User: How does a small protein hold on to a site where an exposed strand and its hydrophobic side chains lie among lysines and arginines? My target is a DUF3052 domain-containing protein from Actinomycetota, and my design is a 67-residue minibinder.

Target: MTAGYSGTPLFKKLGVKAEHRLVLLHAPSGWEVPELPDGVRVLRRGMAGDVIVAFYKEHKALVKDAPKFTALAPGCALWIAWPRKAGGHVSDIAEQDLRDLLLPTGLVDVKVAALDDDWSGLKFLWRKGS

Starting binder: MEIIRLRFPNPSEDDGDDGYYAYHAAGAKSPEEAFESFRDYYNVDDFEEEDVRNVYLFLIEYFKYFA

Co-folded model of the target and the binder:
Amino acid sequence: MTAGYSGTPLFKKLGVKAEHRLVLLHAPSGWEVPELPDGVRVLRRGMAGDVIVAFYKEHKALVKDAPKFTALAPGCALWIAWPRKAGGHVSDIAEQDLRDLLLPTGLVDVKVAALDDDWSGLKFLWRKGS
Amino acid sequence: MEIIRLRFPNPSEDDGDDGYYAYHAAGAKSPEEAFESFRDYYNVDDFEEEDVRNVYLFLIEYFKYFA
């Protein structure tokens, strides 16, 4: 499913390519990326993904998990997903909270996107020299 | 050197949720200068090529009308 105006499939938005490992952390039950390229392996734990999508509904849970994100391998992408305000959701997570937690570690935000009707995502990559 | 963050709309999307972030030197006087500092801040080889291209094109447009 594509949220808002978009012809871009979700796998492409996320940067998922053939033979990638896609790690989905704390994903809602039944949540999946449709139309995955050939050979993609979907994992539900760990940080050993080419693309990782980690879902959080509460700020406390995000803060608890943030130290593990530094295990992201060089060249790999970390998406943090939180409830989308345009989808009618109320959450104690704001986009700036993600930057506040992750910029000090050397992970830097690259782009923001609606992942679907319910989830916003912010993509992080390692800063040069990290 | 002071670093600022600019947000650019994603041209492939029309809802207000999608955008690119470009950290670059606050004192840049041209899109080329801004893009060079962006390249110094990010590992651009890790980006999708389309995303880097879009950031550069938006910096050109930004300096045309807003710099």

Expert: It has to replace the water around those backbone groups and charges with suitable partners. Here the binder's second strand pairs with the target's at V110 and V112, while its loops and helices reach the surrounding surface. All structures and binding effects are computed rather than measured. Each step is compared with the baseline, the best design so far.

User: Imagine the starting binder with R5P+E13D+D17E. How would its affinity compare?

Expert: Predicted affinity is lower, so the start remains the baseline. P5 loses the contact with target R99, D13 drops the hydrogen bonds to target S6 and T8, and E17 trades a salt bridge with target R84 for a hydrogen bond to S120. Binder D15 also loses its bridge to R84. No single replacement can be blamed.

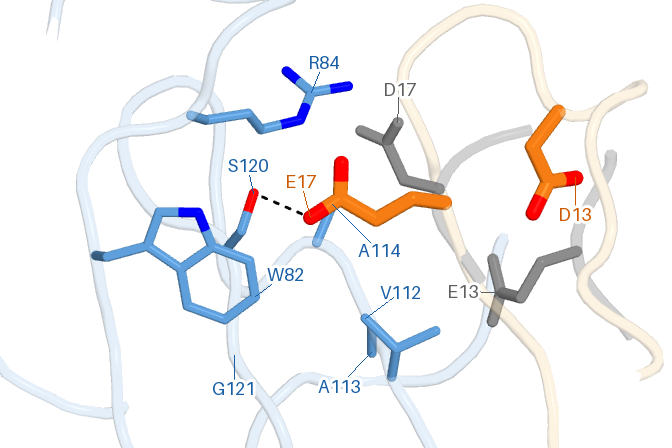
D17E and E13D near target R84, A114 and S120, with old side chains gray, new ones orange and target residues blue. Throughout, dashed lines are the polar contacts of just the one model drawn; the text counts only contacts that most of the models share.

User: Tighter or looser binding after Y20L?

Expert: Tighter, by prediction, and L20 joins the baseline. Both tyrosine and leucine rest against target K111 from the binder's second strand. Leucine may fit the lysine's hydrocarbon stem better, though the contacts don't explain the gain.

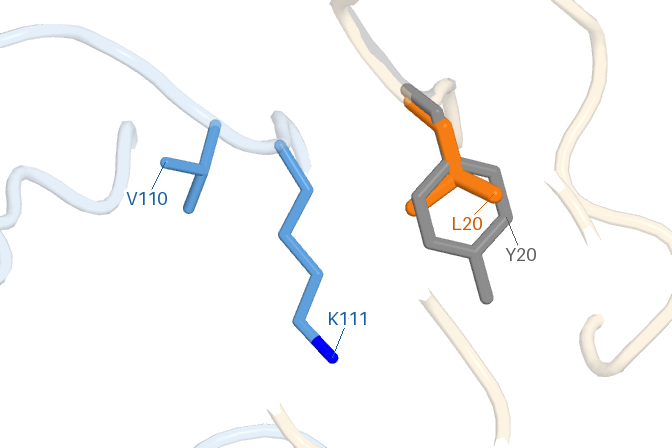
Y20L beside target V110 and K111.

User: Would D15I make the binder better?

Expert: Probably not; it looks far worse in the predictions. The loop aspartate forms a salt bridge with target R84, and with isoleucine there is no reliable bound arrangement. Losing that charge pairing is a plausible cause.

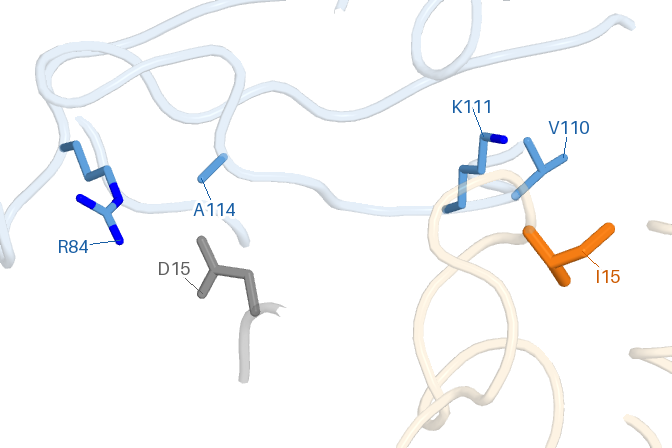
D15I overlaid on the baseline's pose, with target R84 and A114.

User: Suppose only R39K changes. How does affinity compare?

Expert: It is predicted to be comparable, so the baseline keeps R39. This arginine in the first helix grazes target K128. Lysine keeps the charge and makes a backbone hydrogen bond to K128, while binder D14 gains a hydrogen bond to target S6, without evident benefit.

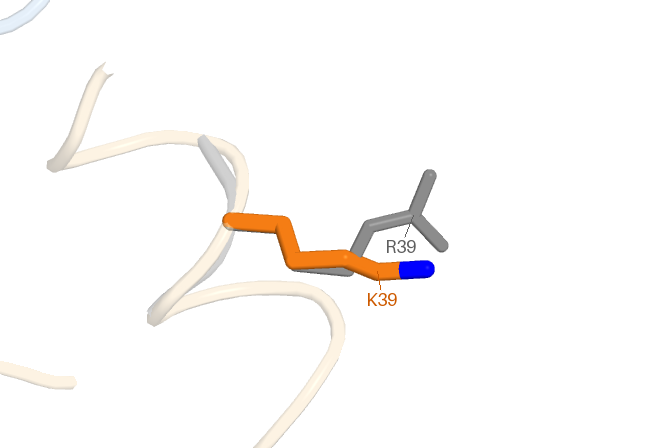
R39K, with no target residue near enough to be drawn.

User: Tighter or looser after Y23Q?

Expert: Much looser, as modelled. Binder Y23, on the second strand, lies against target V108 and D109 and hydrogen-bonds to D109. The glutamine variant cannot be placed with confidence, suggesting that a polar group needs the ring's reach and packing surface here.

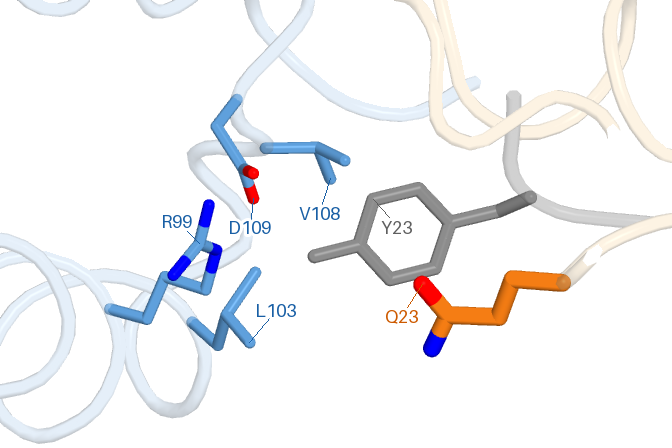
Y23Q overlaid on the baseline's pose, near target V108 and D109.

User: Would N10Y+L20E+D46R improve it?

Expert: Probably not; the prediction is far worse, with no dependable complex. In the baseline, loop residue N10 has no steady partner, L20 meets target K111, and loop residue D46 meets target G75. Adding or reversing charge at those contacts may hurt, but the effects can't be separated.

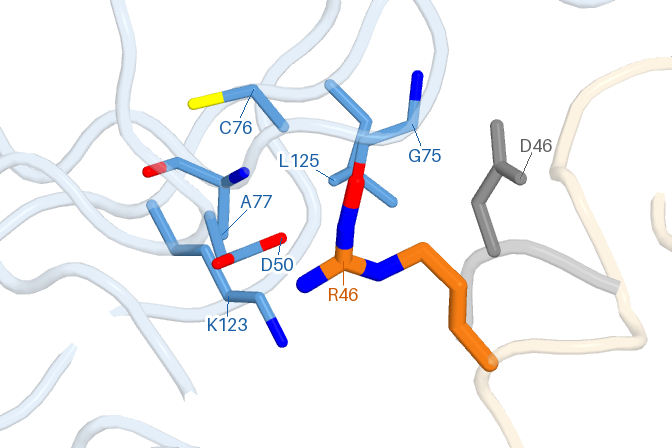
D46R near target G75, K123 and L125.

User: Picture the baseline with D14A+D18S+D51T. What happens to affinity?

Expert: It is expected to fall sharply, and no convincing pose emerges. Binder D14 has no steady contact, but D18, in the same loop, pairs with target K13, and D51, in the second helix, pairs with target K111. Neutral side chains cannot keep those salt bridges, which may explain the fall.

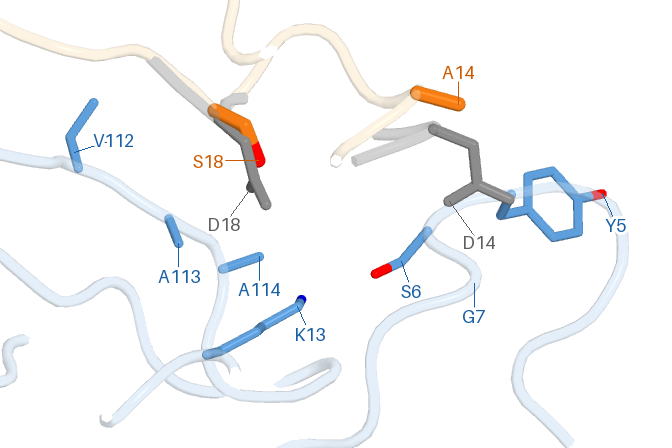
D18S and D14A near target S6, K13 and A114.

User: Tighter or looser with D18Y alone?

Expert: Far looser, by prediction, with no trustworthy placement. Besides pairing with target K13, binder D18 sits against target A113 and hydrogen-bonds to the backbone of A114. A small carboxylate can do all of this together, whereas a bulky, neutral ring probably cannot.

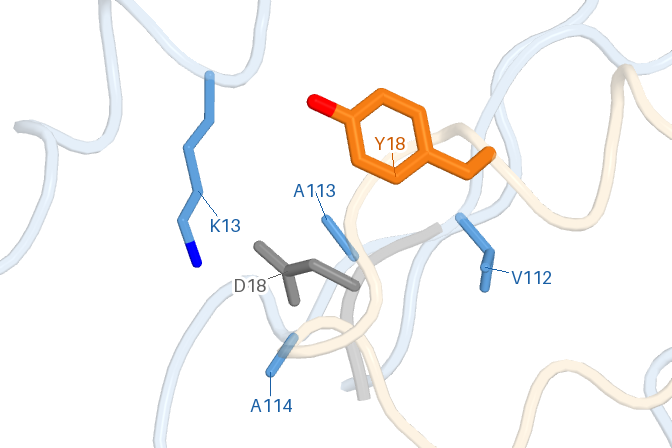
D18Y overlaid on the baseline's pose, beside target K13, A113 and A114.

User: Would N43D help?

Expert: Probably not; it is predicted to be worse. The loop asparagine rests against target K128, while aspartate only brushes it. An acid near a lysine sounds attractive, but no salt bridge appears to make up for the lost packing.

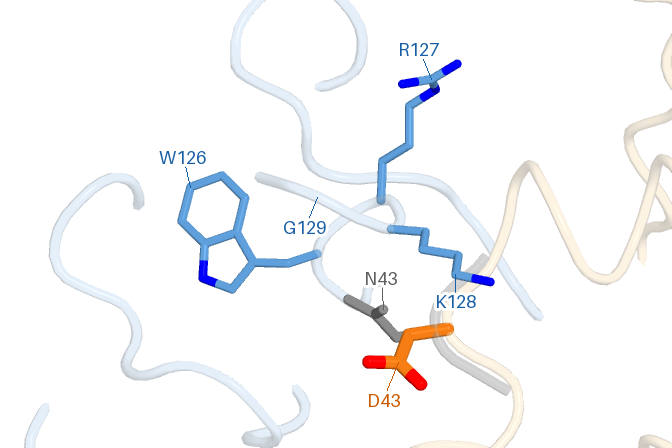
N43D near target W126, R127 and K128.

User: Imagine E13S+R39K+F47M. How does that affinity compare?

Expert: Predicted affinity is higher, and all three replacements enter the baseline. In the loops, S13 gives up contacts with target T8 and K13 and just grazes S6, while M47 keeps phenylalanine's contact with target V110 but loses L125. K39 makes a backbone hydrogen bond to target K128, and binder D14 now bonds to the backbone of target G7. R39K alone was neutral, and these contacts don't reveal which change earns the gain.

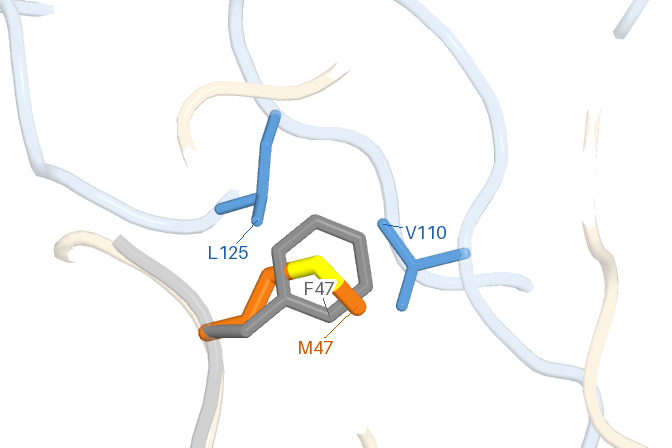
F47M beside target V110 and L125.

User: Tighter or looser after D14Y+L20D+Y41W?

Expert: Much looser in the predictions, without a credible complex. Baseline D14 touches target S6 and G7, L20 lies on target K111, and Y41, in the first helix, lies against target V108 and R127. Larger rings might crowd their sites, and aspartate offers less hydrophobic surface than leucine, but neither explanation is isolated.

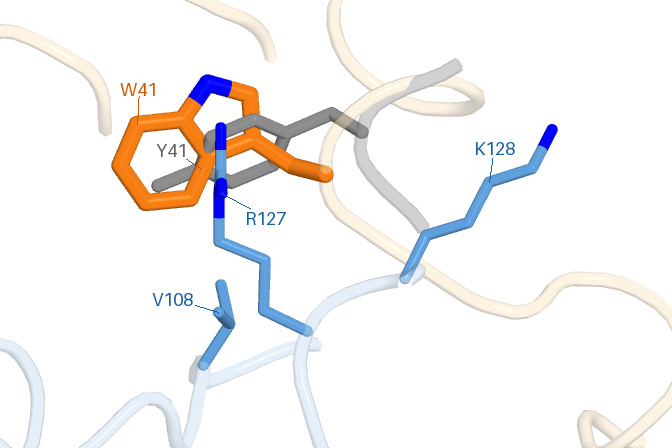
Y41W near target V108, R127 and K128.

User: Would D17E+G19Y+Y42T make it better?

Expert: Probably not; predicted binding looks unchanged, and the baseline stays. E17 retains the salt bridge to target R84. Y19 keeps glycine's strand pairing with target V112 and adds packing there, while T42 loses tyrosine's close contacts with target V108, D109 and V110. Neighboring contacts shift too, so gains and losses may cancel.

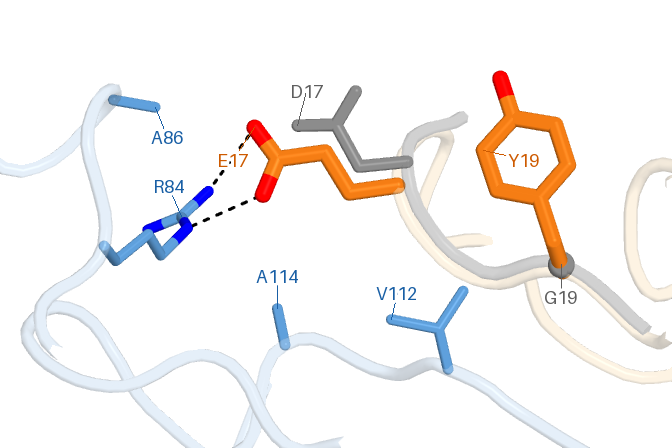
D17E and G19Y near target R84 and V112.

User: How would affinity compare with D15L+D18E+D51P?

Expert: It is computed to be far lower, with no reliable pose. D15 touches the target only lightly in this baseline, but D18 and D51 form salt bridges with target K13 and K111. Glutamate may be too long at 18, and proline removes a charge and could distort the second helix. Any of the replacements might contribute.

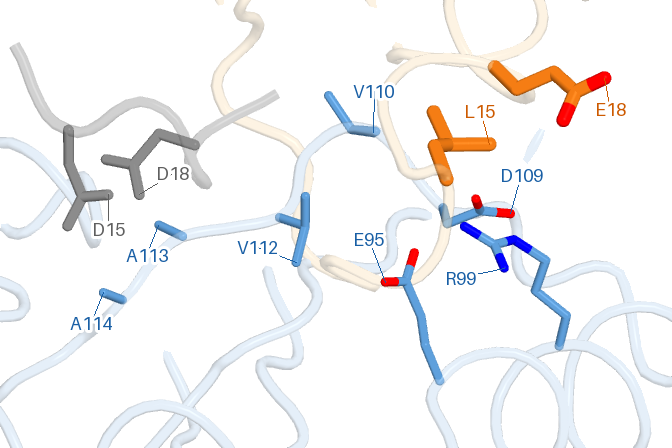
D15L and D18E overlaid on the baseline's pose, with target V112, A113 and A114.

User: Tighter or looser after Y21I?

Expert: Neither, really, by prediction, so Y21 stays. Isoleucine loses the hydrogen bonds to target E95 and R99 and some packing, including that against V112 and L122. It still pairs with the backbone of target V110 and lies against V110 and K111. A hydrophobic residue that suits a strand may be enough here.

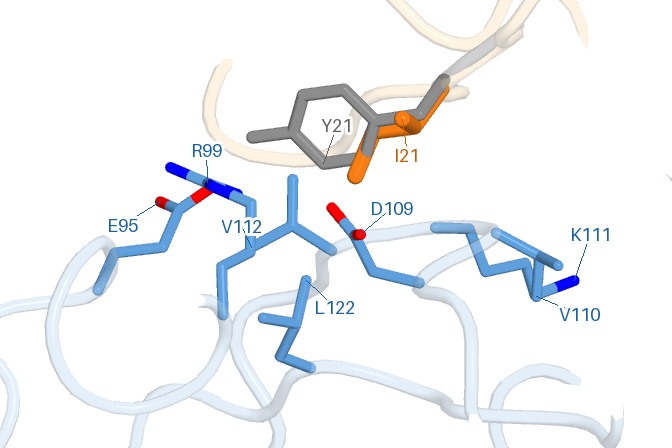
Y21I among target E95, R99, V110 and L122.

User: Would G19Q+L20Q+K39D be an improvement?

Expert: Probably not; it is modelled as far worse. Q19 adds packing against target V112 and D39 gains a salt bridge with target K128. However, Q20 exchanges leucine's packing against target K111 for a hydrogen bond to the V110 backbone, and binder N43 loses its bonds to the backbone of target W126 and R127. Those losses may outweigh the additions.

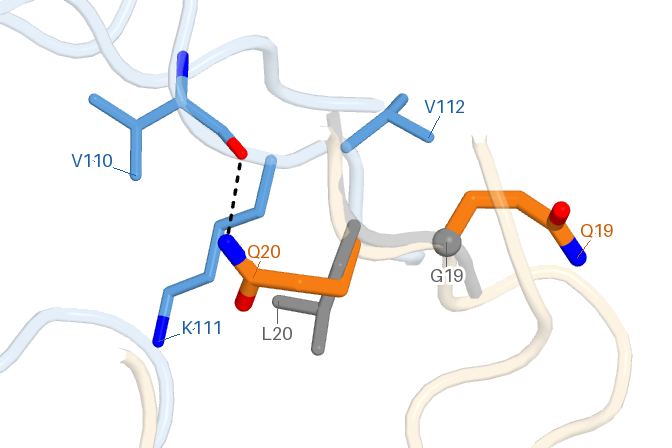
G19Q and L20Q beside target V110, K111 and V112.

User: Consider R5D+Y21N+K39D. Where does its affinity fall?

Expert: Below the baseline's, by prediction. On the first strand, D5 turns a like-charge encounter with target R99 into a salt bridge. D39 pairs with target K128, and binder R7 with target E95 and D109. Meanwhile N21 hydrogen-bonds to target D109 but loses much of tyrosine's packing, and binder Y23 leaves target V108. Extra salt bridges may not repay lost packing, though the cause isn't isolated.

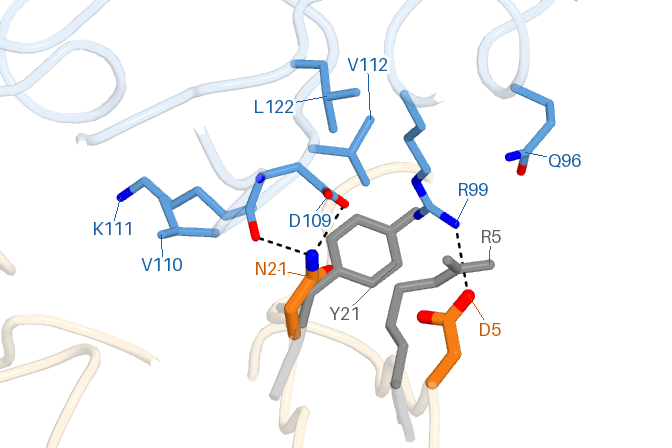
Y21N and R5D near target R99, D109 and V110.

User: Tighter or looser with D18P?

Expert: Far looser, as computed, and the bound arrangement is uncertain. Proline has no carboxylate to offer target K13 or the A114 backbone, and it constrains the loop. As with tyrosine, losing aspartate's interactions is the likely problem.

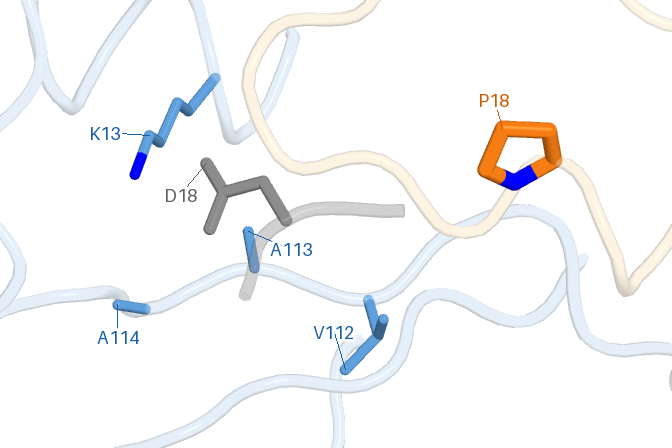
D18P overlaid on the baseline's pose, near target K13, A113 and A114.

User: Would Y42V make the binder better?

Expert: Probably, yes; predicted binding improves, and V42 is kept. The loop tyrosine lies against target V108 and V110 and bonds to the D109 backbone, whereas valine only skims this surface. Binder Y23 picks up a bond to that backbone, and binder D46 and E48 gain contacts with target L125 and G15, although binder Y21, Y41 and N43 lose some contact. A smaller residue may let its neighbors settle better; the similarly sized threonine came only in a combination, which could have masked such an effect.

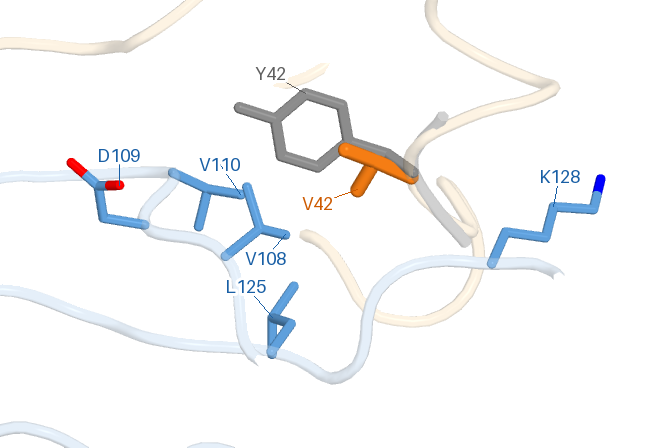
Y42V near target V108, D109, V110 and L125.

User: Which design is best overall?

Expert: The one carrying E13S+Y20L+R39K+Y42V+F47M. It is predicted to bind far better than the start, with a confidently modelled interface.

Final binder: MEIIRLRFPNPSSDDGDDGLYAYHAAGAKSPEEAFESFKDYVNVDDMEEEDVRNVYLFLIEYFKYFA

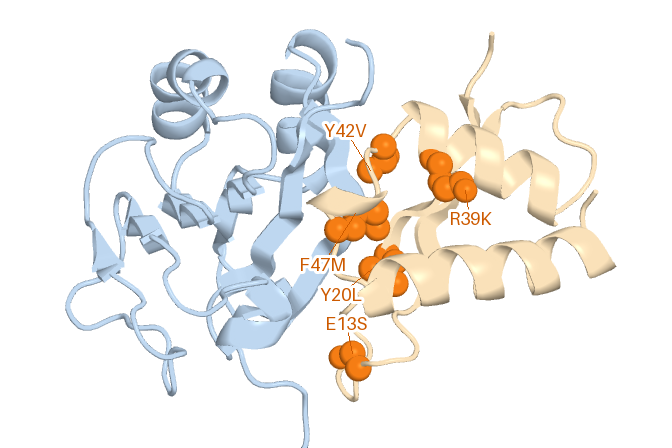
The whole final complex, with the target pale blue, the binder pale orange and side chains that differ from the start as orange spheres.

User: What does this target want from a binder?

Expert: The predictions favor a strand whose positions 19 and 21 pair with the backbone of target V112 and V110. Along it, they favor leucine at 20 against target K111, tyrosine or isoleucine at 21, and tyrosine at 23 against target V108 and D109. Nearby, valine is preferred to tyrosine at binder position 42.

Around the strand, they favor well-placed acids, most clearly binder D18 for target K13 and the A114 backbone, and binder D15 for target R84. Binder D17, E48 and D51 also pair with target R84, K17 and K111, respectively, though their individual worth is untested.

They argue against giving up binder D15, D18 or Y23 and, from combinations only, against acidic or amide side chains at 20. Adding acids wherever a lysine is near isn't favored either: every variant with a new aspartate beside target K128 is predicted to bind less well.